Student: The target is a flavodoxin-like domain-containing protein from Candidatus Poseidoniales.

Target sequence: MIEKENQIGIYYGSQTGNAELLASDAGALATAYGFENKVAGLDEISVEEFSQNKFVIICTSTWGDGEQPDNAQEMYDMISEVSNDALSGTHFAVLGIGDTAFEMFCESAREWDSLLEQKGGLRTFERAECDVDYEDEADEWLVSTLELMKTEQEKED

Starting nanobody, numbered sequentially along the chain: QVQLQESGGGLVQAGGSLRLSCAASGGTDSIAVVGWFRQAPGKEREFVAASPWSSGSTYYADSVRGRFTISRDNAKNTVYLEMNSLKPEDTAVYYCAAMLKLSEFISKPEFYDFWGQGTQVTVSS

This is the structural model for those sequences.
């Protein structure tokens, strides 16, 4: 039986550092909300660590053809191979940035959002899909997400 | 400093083809992306195509996808734009641009640090 740790894994997929900065901001905000949390690149954790969190926030960017960031592809592939109930008990939300000039806008975020649900995760908040002026939208989304996660945390027992 | 020089523009009949060249010099090791943009009279500069310098990936505006091809000759530090099936609405000054700091926003001109002076392409009906 896998017990979920009462913490937020805040993981980023970024080639340029933009999604990494958003994940760092999310970590600071999560700490202000009273969450134990860890900010890390998707290439810096194991599947076991990913799977242990009660809460997960993914911050990821998309390239024009819908590609995952270089540091996210291996973890995405590994999570794709876990059992379909491996993330049961995990609450998640996905924050995406991309360029609206391309048809595959925020495809990385869409893929992660779908994958986490497929593996048994429960969506806390609808994913965000942000263009070049993402900072205000992302900040509002993070506040809403963390408030909902705090409400969910407080339901326990 | 990166310098970019376009060539290959000219007058062509609708349905015709042209190949534009962008010769890069002066610190080309620092280039992350080379892109092509165009500007028609009275319109804003618009994205046409781009290719990250270190990969074989290519990206196109929807209006040119399937008709234009971006490619690179590393030995010559030159990027090409092959333009086929040209239409009168392709008439514009075409600019080559270089982005030094990789960004997801490759269609946005404000992320490009160096620009060529442009080459005119005119497509007659």
């Amino acid at each position: 039986m896998i017990e979920k740790e009462n913490q937020i894994g805040i993981y980023y997929g970024s080639q340029t550092g933009n999604a990494e900065l958003l994940a760092s901001d999310a970590g600071a905000l999560a700490t202000a909300y009273g969450f134990e949390n860890k900010v890390a690149g998707l290439d810096e954790i194991s599947v076991e660590e990913f799977s242990q969190n009660k809460f997960v926030i993914i911050c990821t960017s998309t390239w024009g053809d819908g590609e995952q960031p270089d540091n996210a592809q291996e973890m995405y592939d590994m999570i794709s191979e876990v059992s379909n109930d491996a993330l049961s008990g995990t609450h998640f939300a996905v924050l995406g940035i991309g360029d609206t000039a391309f048809e595959m806008f925020c495809e990385s975020a869409r893929e992660w959002d779908s994958l986490l649900e497929q593996k048994g995760g429960l969506r806390t908040f609808e994913r965000a899909e942000c263009d070049v002026d993402y900072e205000d939208e992302a900040d509002e989304w993070l506040v809403s997400t963390l408030e909902l996660m705090k409400t969910e945390q407080e339901k326990e027992d | 400093q990166v310098q970019l020089q376009e060539s290959g523009g000219g007058l062509v009949q609708a349905g015709g083809s042209l190949r534009l060249s962008c010769a890069a010099s002066g610190g080309t090791d620092s280039i992350a992306v080379v892109g092509w943009f165009r500007q028609a009279p009275g319109k804003e500069r618009e994205f046409v195509a781009a290719s990250p310098w270190s990969s074989g990936s290519t990206y196109y505006a929807d209006s040119v996808r399937g008709r234009f091809t971006i490619s690179r000759d590393n030995a010559k530090n030159t990027v090409y734009l092959e333009m086929n099936s040209l239409k009168p609405e392709d008439t514009a000054v075409y600019y080559c641009a270089a982005m030094l700091k990789l960004s997801e926003f490759i269609s946005k001109p404000e992320f490009y640090d160096f620009w060529g002076q442009g080459t005119q392409v005119t497509v007659s009906s």

Tutor: All the structures and outcomes we discuss are computed, and none has been measured.

Student: What does E104N/F105Y do in the first round?

Tutor: It scores below the starting design, which remains our template. In the binder's CDR3, Glu104 hydrogen-bonds to the target's Thr16, Asn18 and Ser61, while Phe105 rests against target Gly98, Asp99, Asp131, Val132 and Tyr134. Asparagine is shorter than glutamate and uncharged, and tyrosine adds a hydroxyl that needs room. Either could disturb the fit, but the variant cannot be placed reliably.

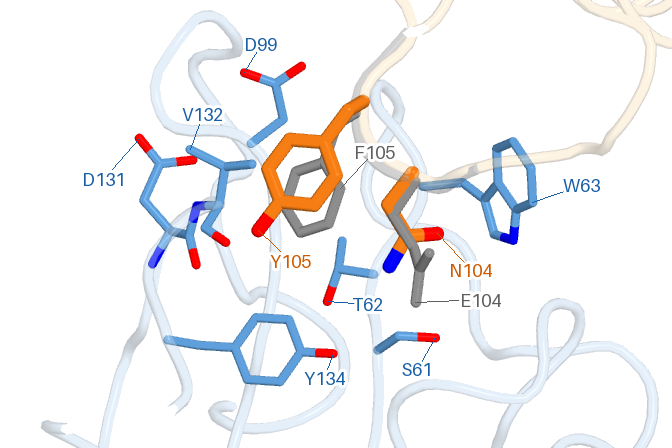
E104N/F105Y laid onto the earlier pose near target Ser61, Asp99 and Tyr134, with old side chains gray, new ones orange and target residues blue. Throughout, dashed lines are the polar contacts of just the one model drawn; the discussion ignores those that don't recur across predictions.

Student: What about S55R/E110R?

Tutor: That is a predicted gain, and it becomes the template. Neither binder position had a steady contact before. Now Arg55 in CDR2 hydrogen-bonds to target Gln15 and forms salt bridges with Glu67 and Asp70, while Arg110 in CDR3 pairs with target Asp133. Long, positive side chains plausibly suit this acidic surface, though the credit cannot be divided between them.

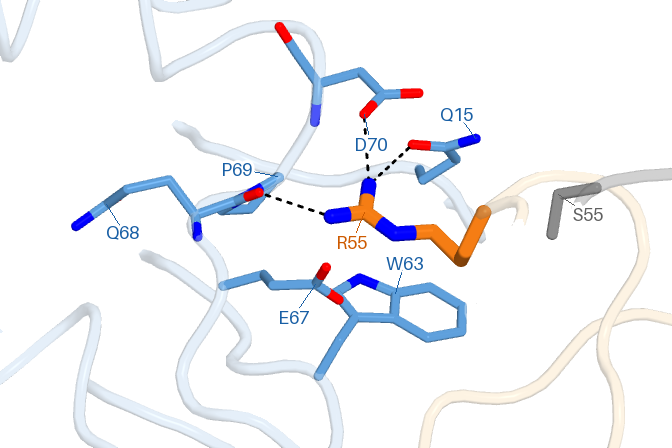
S55R, with the old binder laid onto the new pose, near target Gln15, Glu67 and Asp70.

Student: How does S54H/F105V fare?

Tutor: It scores far below the template, with no dependable pose. Binder Ser54 in CDR2 had no steady partner. Valine is hydrophobic but probably too short to cover the target patch from Gly98 to Tyr134 as the Phe105 ring does. The added bulk of histidine could also contribute.

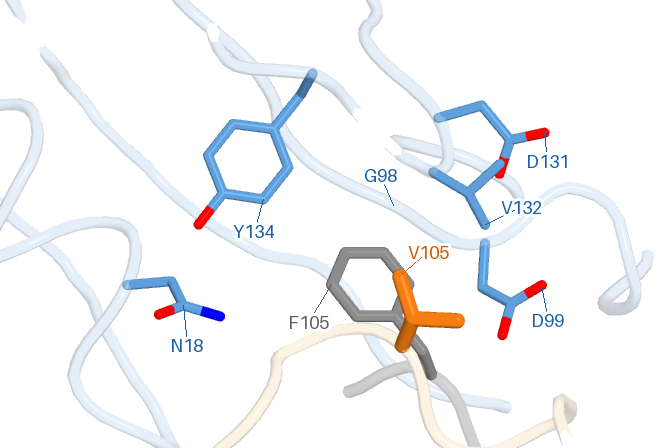
F105V beside target Gly98, Asp99, Val132 and Tyr134.

Student: And Y59H/R110M?

Tutor: The calculation strongly disfavors it and leaves the pose uncertain. The binder's Tyr59, in CDR2, lies against target Gly64 and Phe102, and histidine offers them a smaller, more polar ring. Methionine cannot keep Arg110's salt bridge to target Asp133. This round does not separate those effects.

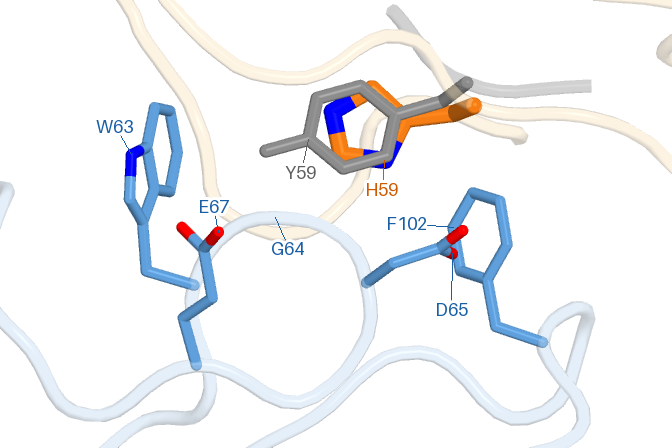
Y59H near target Trp63, Gly64 and Phe102.

Student: What happens with F105D/I106L?

Tutor: A large predicted loss, with no trustworthy placement. Aspartate replaces the binder's Phe105 ring with a negative charge where target Asp99 and Asp131 would be expected to repel it. Binder Ile106 leans on target Phe102. Leucine looks the milder edit, but its different branching may matter too.

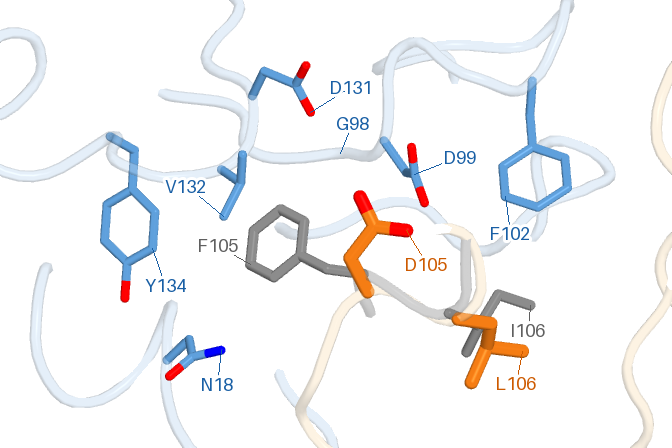
F105D/I106L laid onto the earlier pose near target Asp99, Phe102 and Asp131.

Student: Where does S103D/E104F land?

Tutor: Far below the template. Binder Ser103 only grazes target Thr16 and Trp63, whereas Glu104 hydrogen-bonds to Thr16 and Asn18 and fits against Ser61 and Trp63. A phenyl ring cannot make those bonds, and the aspartate next door is unlikely to stand in for them. With no reliable pose, that remains an inference.

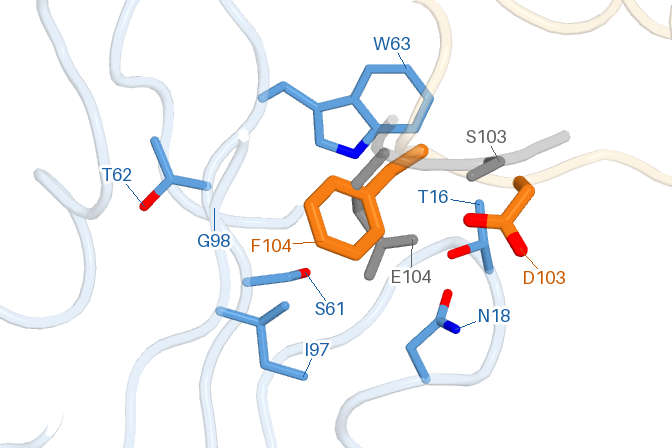
S103D/E104F near target Thr16, Asn18, Ser61 and Trp63.

Student: What does S57E/R110Y change?

Tutor: It scores about level with the template, which stays. In CDR2, Ser57 hydrogen-bonded to target Glu67. Glu57 instead touches target Gly64 and brings a like charge close to Glu67. Binder Tyr110 has no steady contact, so the bridge to target Asp133 goes too. The contacts do not explain why this costs so little, but they suggest that Arg110's bridge is dispensable.

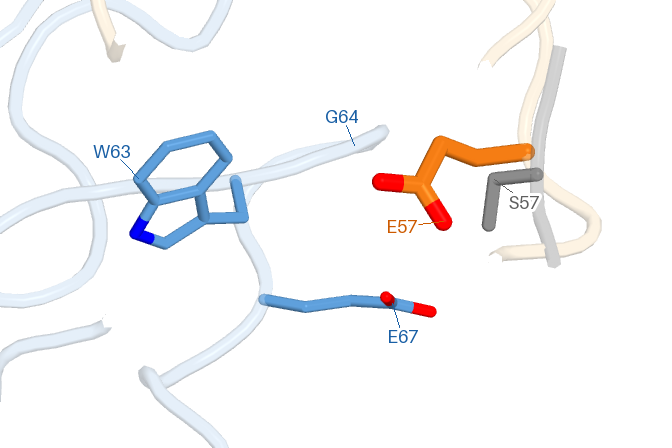
S57E near target Trp63, Gly64 and Glu67.

Student: How about S103F/K108S?

Tutor: It is predicted to weaken binding sharply, and no clear pose emerges. Lys108 in CDR3 forms salt bridges with target Asp99 and Asp131 and lies against Val132. Serine has neither the charge nor the reach for that. A bulky ring at binder position 103 might also crowd target Thr16 and Trp63.

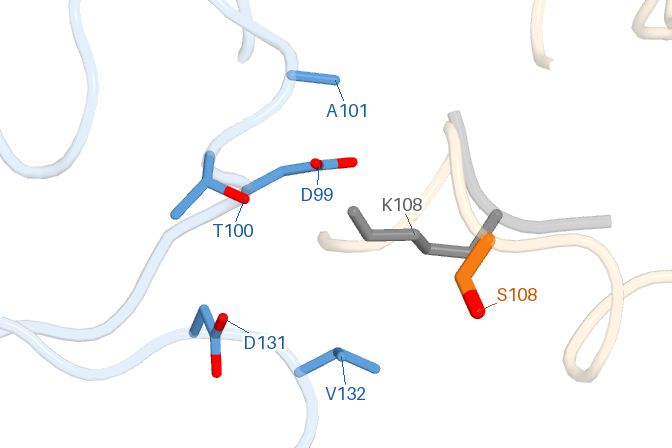
K108S near target Asp99, Asp131 and Val132.

Student: And S107Q/F111L?

Tutor: That pair underperforms badly in silico. Binder Ser107 hydrogen-bonds to target Asp99 through both backbone and side chain, and nestles against Phe102. Glutamine may be too long for that arrangement, while leucine gives target Val132 less surface than the binder's Phe111 does. The variant's position is too uncertain to check either idea.

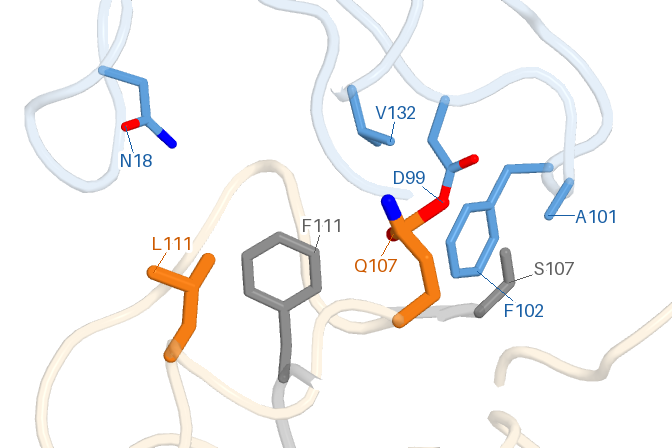
S107Q/F111L near target Asp99, Phe102 and Val132.

Student: What comes of S54A/E104T?

Tutor: Another large predicted loss without a settled pose. Binder Ser54 has no steady contact to lose, so I suspect position 104 more. Threonine can hydrogen-bond, but it probably cannot reach target Thr16 and Asn18 as glutamate does.

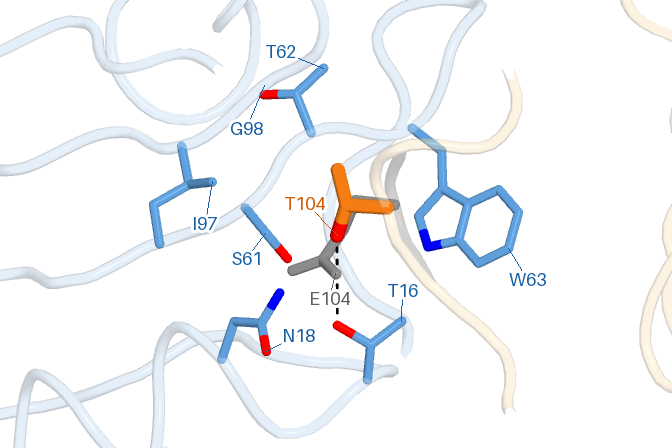
E104T near target Thr16, Asn18 and Ser61.

Student: What is the result for T58Y/S107T?

Tutor: It is heavily disfavored by the calculation. Binder position 58, in CDR2, has no steady contact before or after. Thr107 keeps the hydrogen bonds to target Asp99 and the contact with Phe102, and adds packing on Asp99 and Ala101. Elsewhere, binder Glu104 gains a hydrogen bond to target Ser61 but leaves Trp63, and binder Lys108 loses its bridge to Asp131. The extra methyl may nudge CDR3, although these shifts hardly explain so large a drop, and Tyr58 may share the blame.

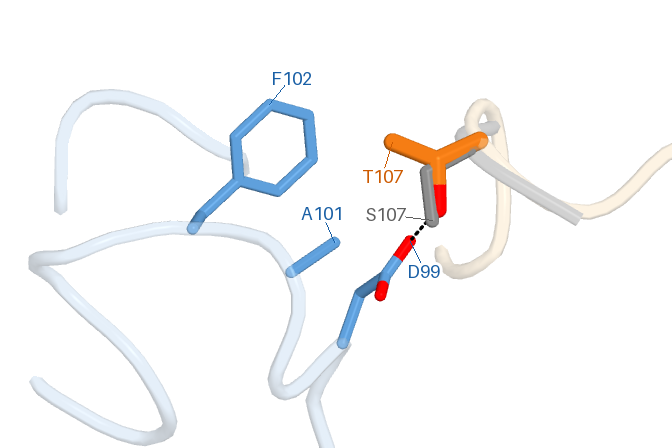
S107T beside target Asp99, Ala101 and Phe102.

Student: How does E104S/K108R compare?

Tutor: It scores far below the template and cannot be confidently positioned. Serine is probably too short for the bonds that binder Glu104 makes with target Thr16 and Asn18. Arginine preserves the charge that Lys108 presents to target Asp99 and Asp131, so it looks the gentler edit, though it is not tested alone.

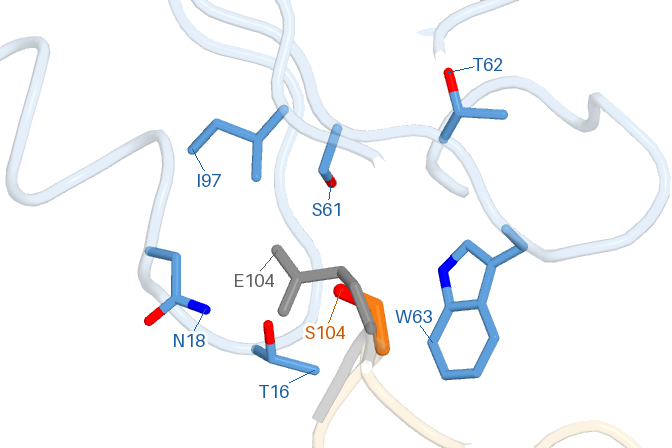
E104S near target Thr16, Asn18, Ser61 and Trp63.

Student: What about R55H/Y59D?

Tutor: It underperforms in silico. Binder His55 merely brushes target Trp63, giving up arginine's links to Gln15, Glu67 and Asp70. Binder Asp59 still touches target Gly64 and Phe102 and hydrogen-bonds to the Gly64 backbone, but it sits near the like charge of target Asp65. The binder's Glu104 also loses touch with Trp63. Making CDR2 more negative plausibly works against this acidic stretch.

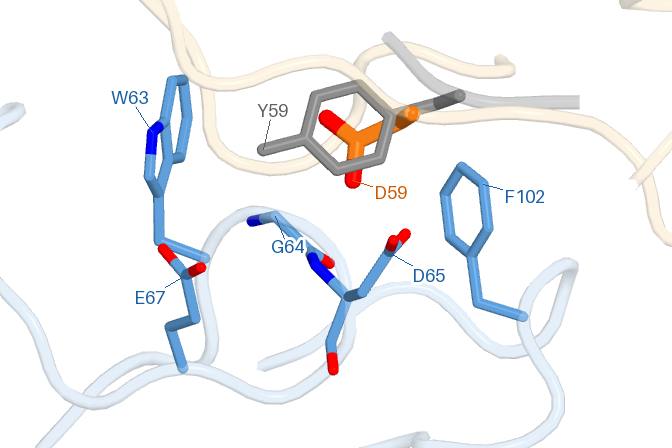
Y59D near target Gly64, Asp65 and Phe102.

Student: And S54N/T58P?

Tutor: It outperforms the template in silico and takes its place. Neither CDR2 position touches the target steadily before or after. Binder Arg65 even loses a salt bridge with target Asp65, and binder Phe105 loses contact with target Asp99. Proline might stiffen the end of CDR2, but the contacts do not account for the gain.

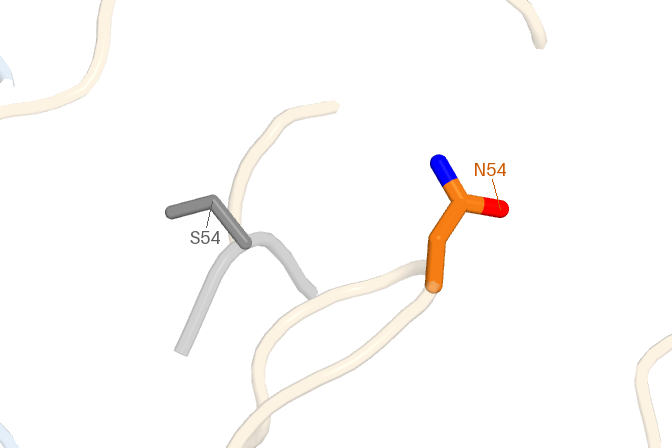
S54N, with the old binder laid onto the new pose and no target residue close enough to draw.

Student: What does P52E/K108R do?

Tutor: It is predicted to strengthen binding, so both edits are kept. Pro52 in CDR2 had no steady contact, and Glu52 only skims target Trp63 and Gly64. Binder Arg108 keeps the bridge to target Asp131 but loses lysine's contacts with Asp99 and Val132. Meanwhile, binder Tyr59 gains packing on Trp63, and Arg55's bridges to target Glu67 and Asp70, seen earlier, register anew. The benefit may come from CDR2 settling differently. Arginine's acceptance here also points toward E104S as the trouble in E104S/K108R.

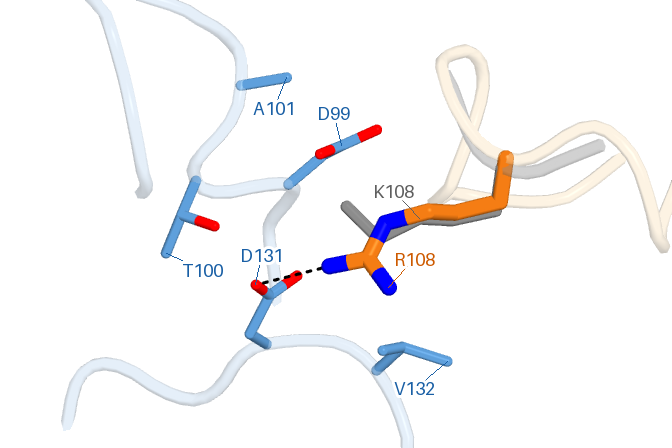
K108R near target Asp99, Asp131 and Val132.

Student: Which design is best overall?

Tutor: This last one, carrying P52E/S54N/S55R/T58P/K108R/E110R. It scores far above the start, and its predicted interface is moderately confident.

Final sequence: QVQLQESGGGLVQAGGSLRLSCAASGGTDSIAVVGWFRQAPGKEREFVAASEWNRGSPYYADSVRGRFTISRDNAKNTVYLEMNSLKPEDTAVYYCAAMLKLSEFISRPRFYDFWGQGTQVTVSS

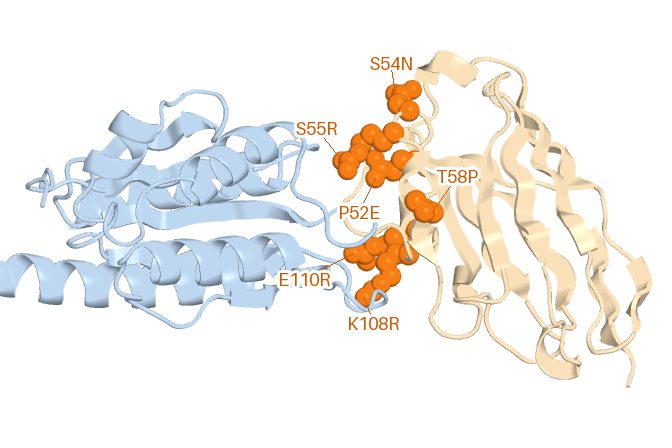
The final complex, with the target pale blue, the binder pale orange and side chains that differ from the start as orange spheres.

Student: So what does this target want from a binder?

Tutor: The predictions favor preserving the center of CDR3. Binder Glu104 supplies a long hydrogen-bonding side chain for target Thr16 and Asn18, Phe105 covers the patch around Gly98, Val132 and Tyr134, and small Ser107 bonds to Asp99. Every variant altering one of these scores lower, although each also carries a second edit.

Around that center, they favor hydrophobic and aromatic contacts: binder Phe47, Tyr59 and Ile106 on target Phe102, Leu102 and Tyr59 on target Trp63, and Phe111 on target Val132. They also favor positive side chains facing the acidic patches, with binder Arg55 toward Glu67 and Asp70, and lysine or arginine at 108 toward Asp131. Arg110's pairing with target Asp133 seems more optional.

On this evidence, avoid shortening or neutralizing binder Glu104, replacing Phe105, enlarging Ser107, shrinking Tyr59, or removing the positive charge at 55 or 108. Added acids call for judgment by position, since the variants with aspartate at 59, 103 or 105 score lower, while those with glutamate at 52 or 57 do not.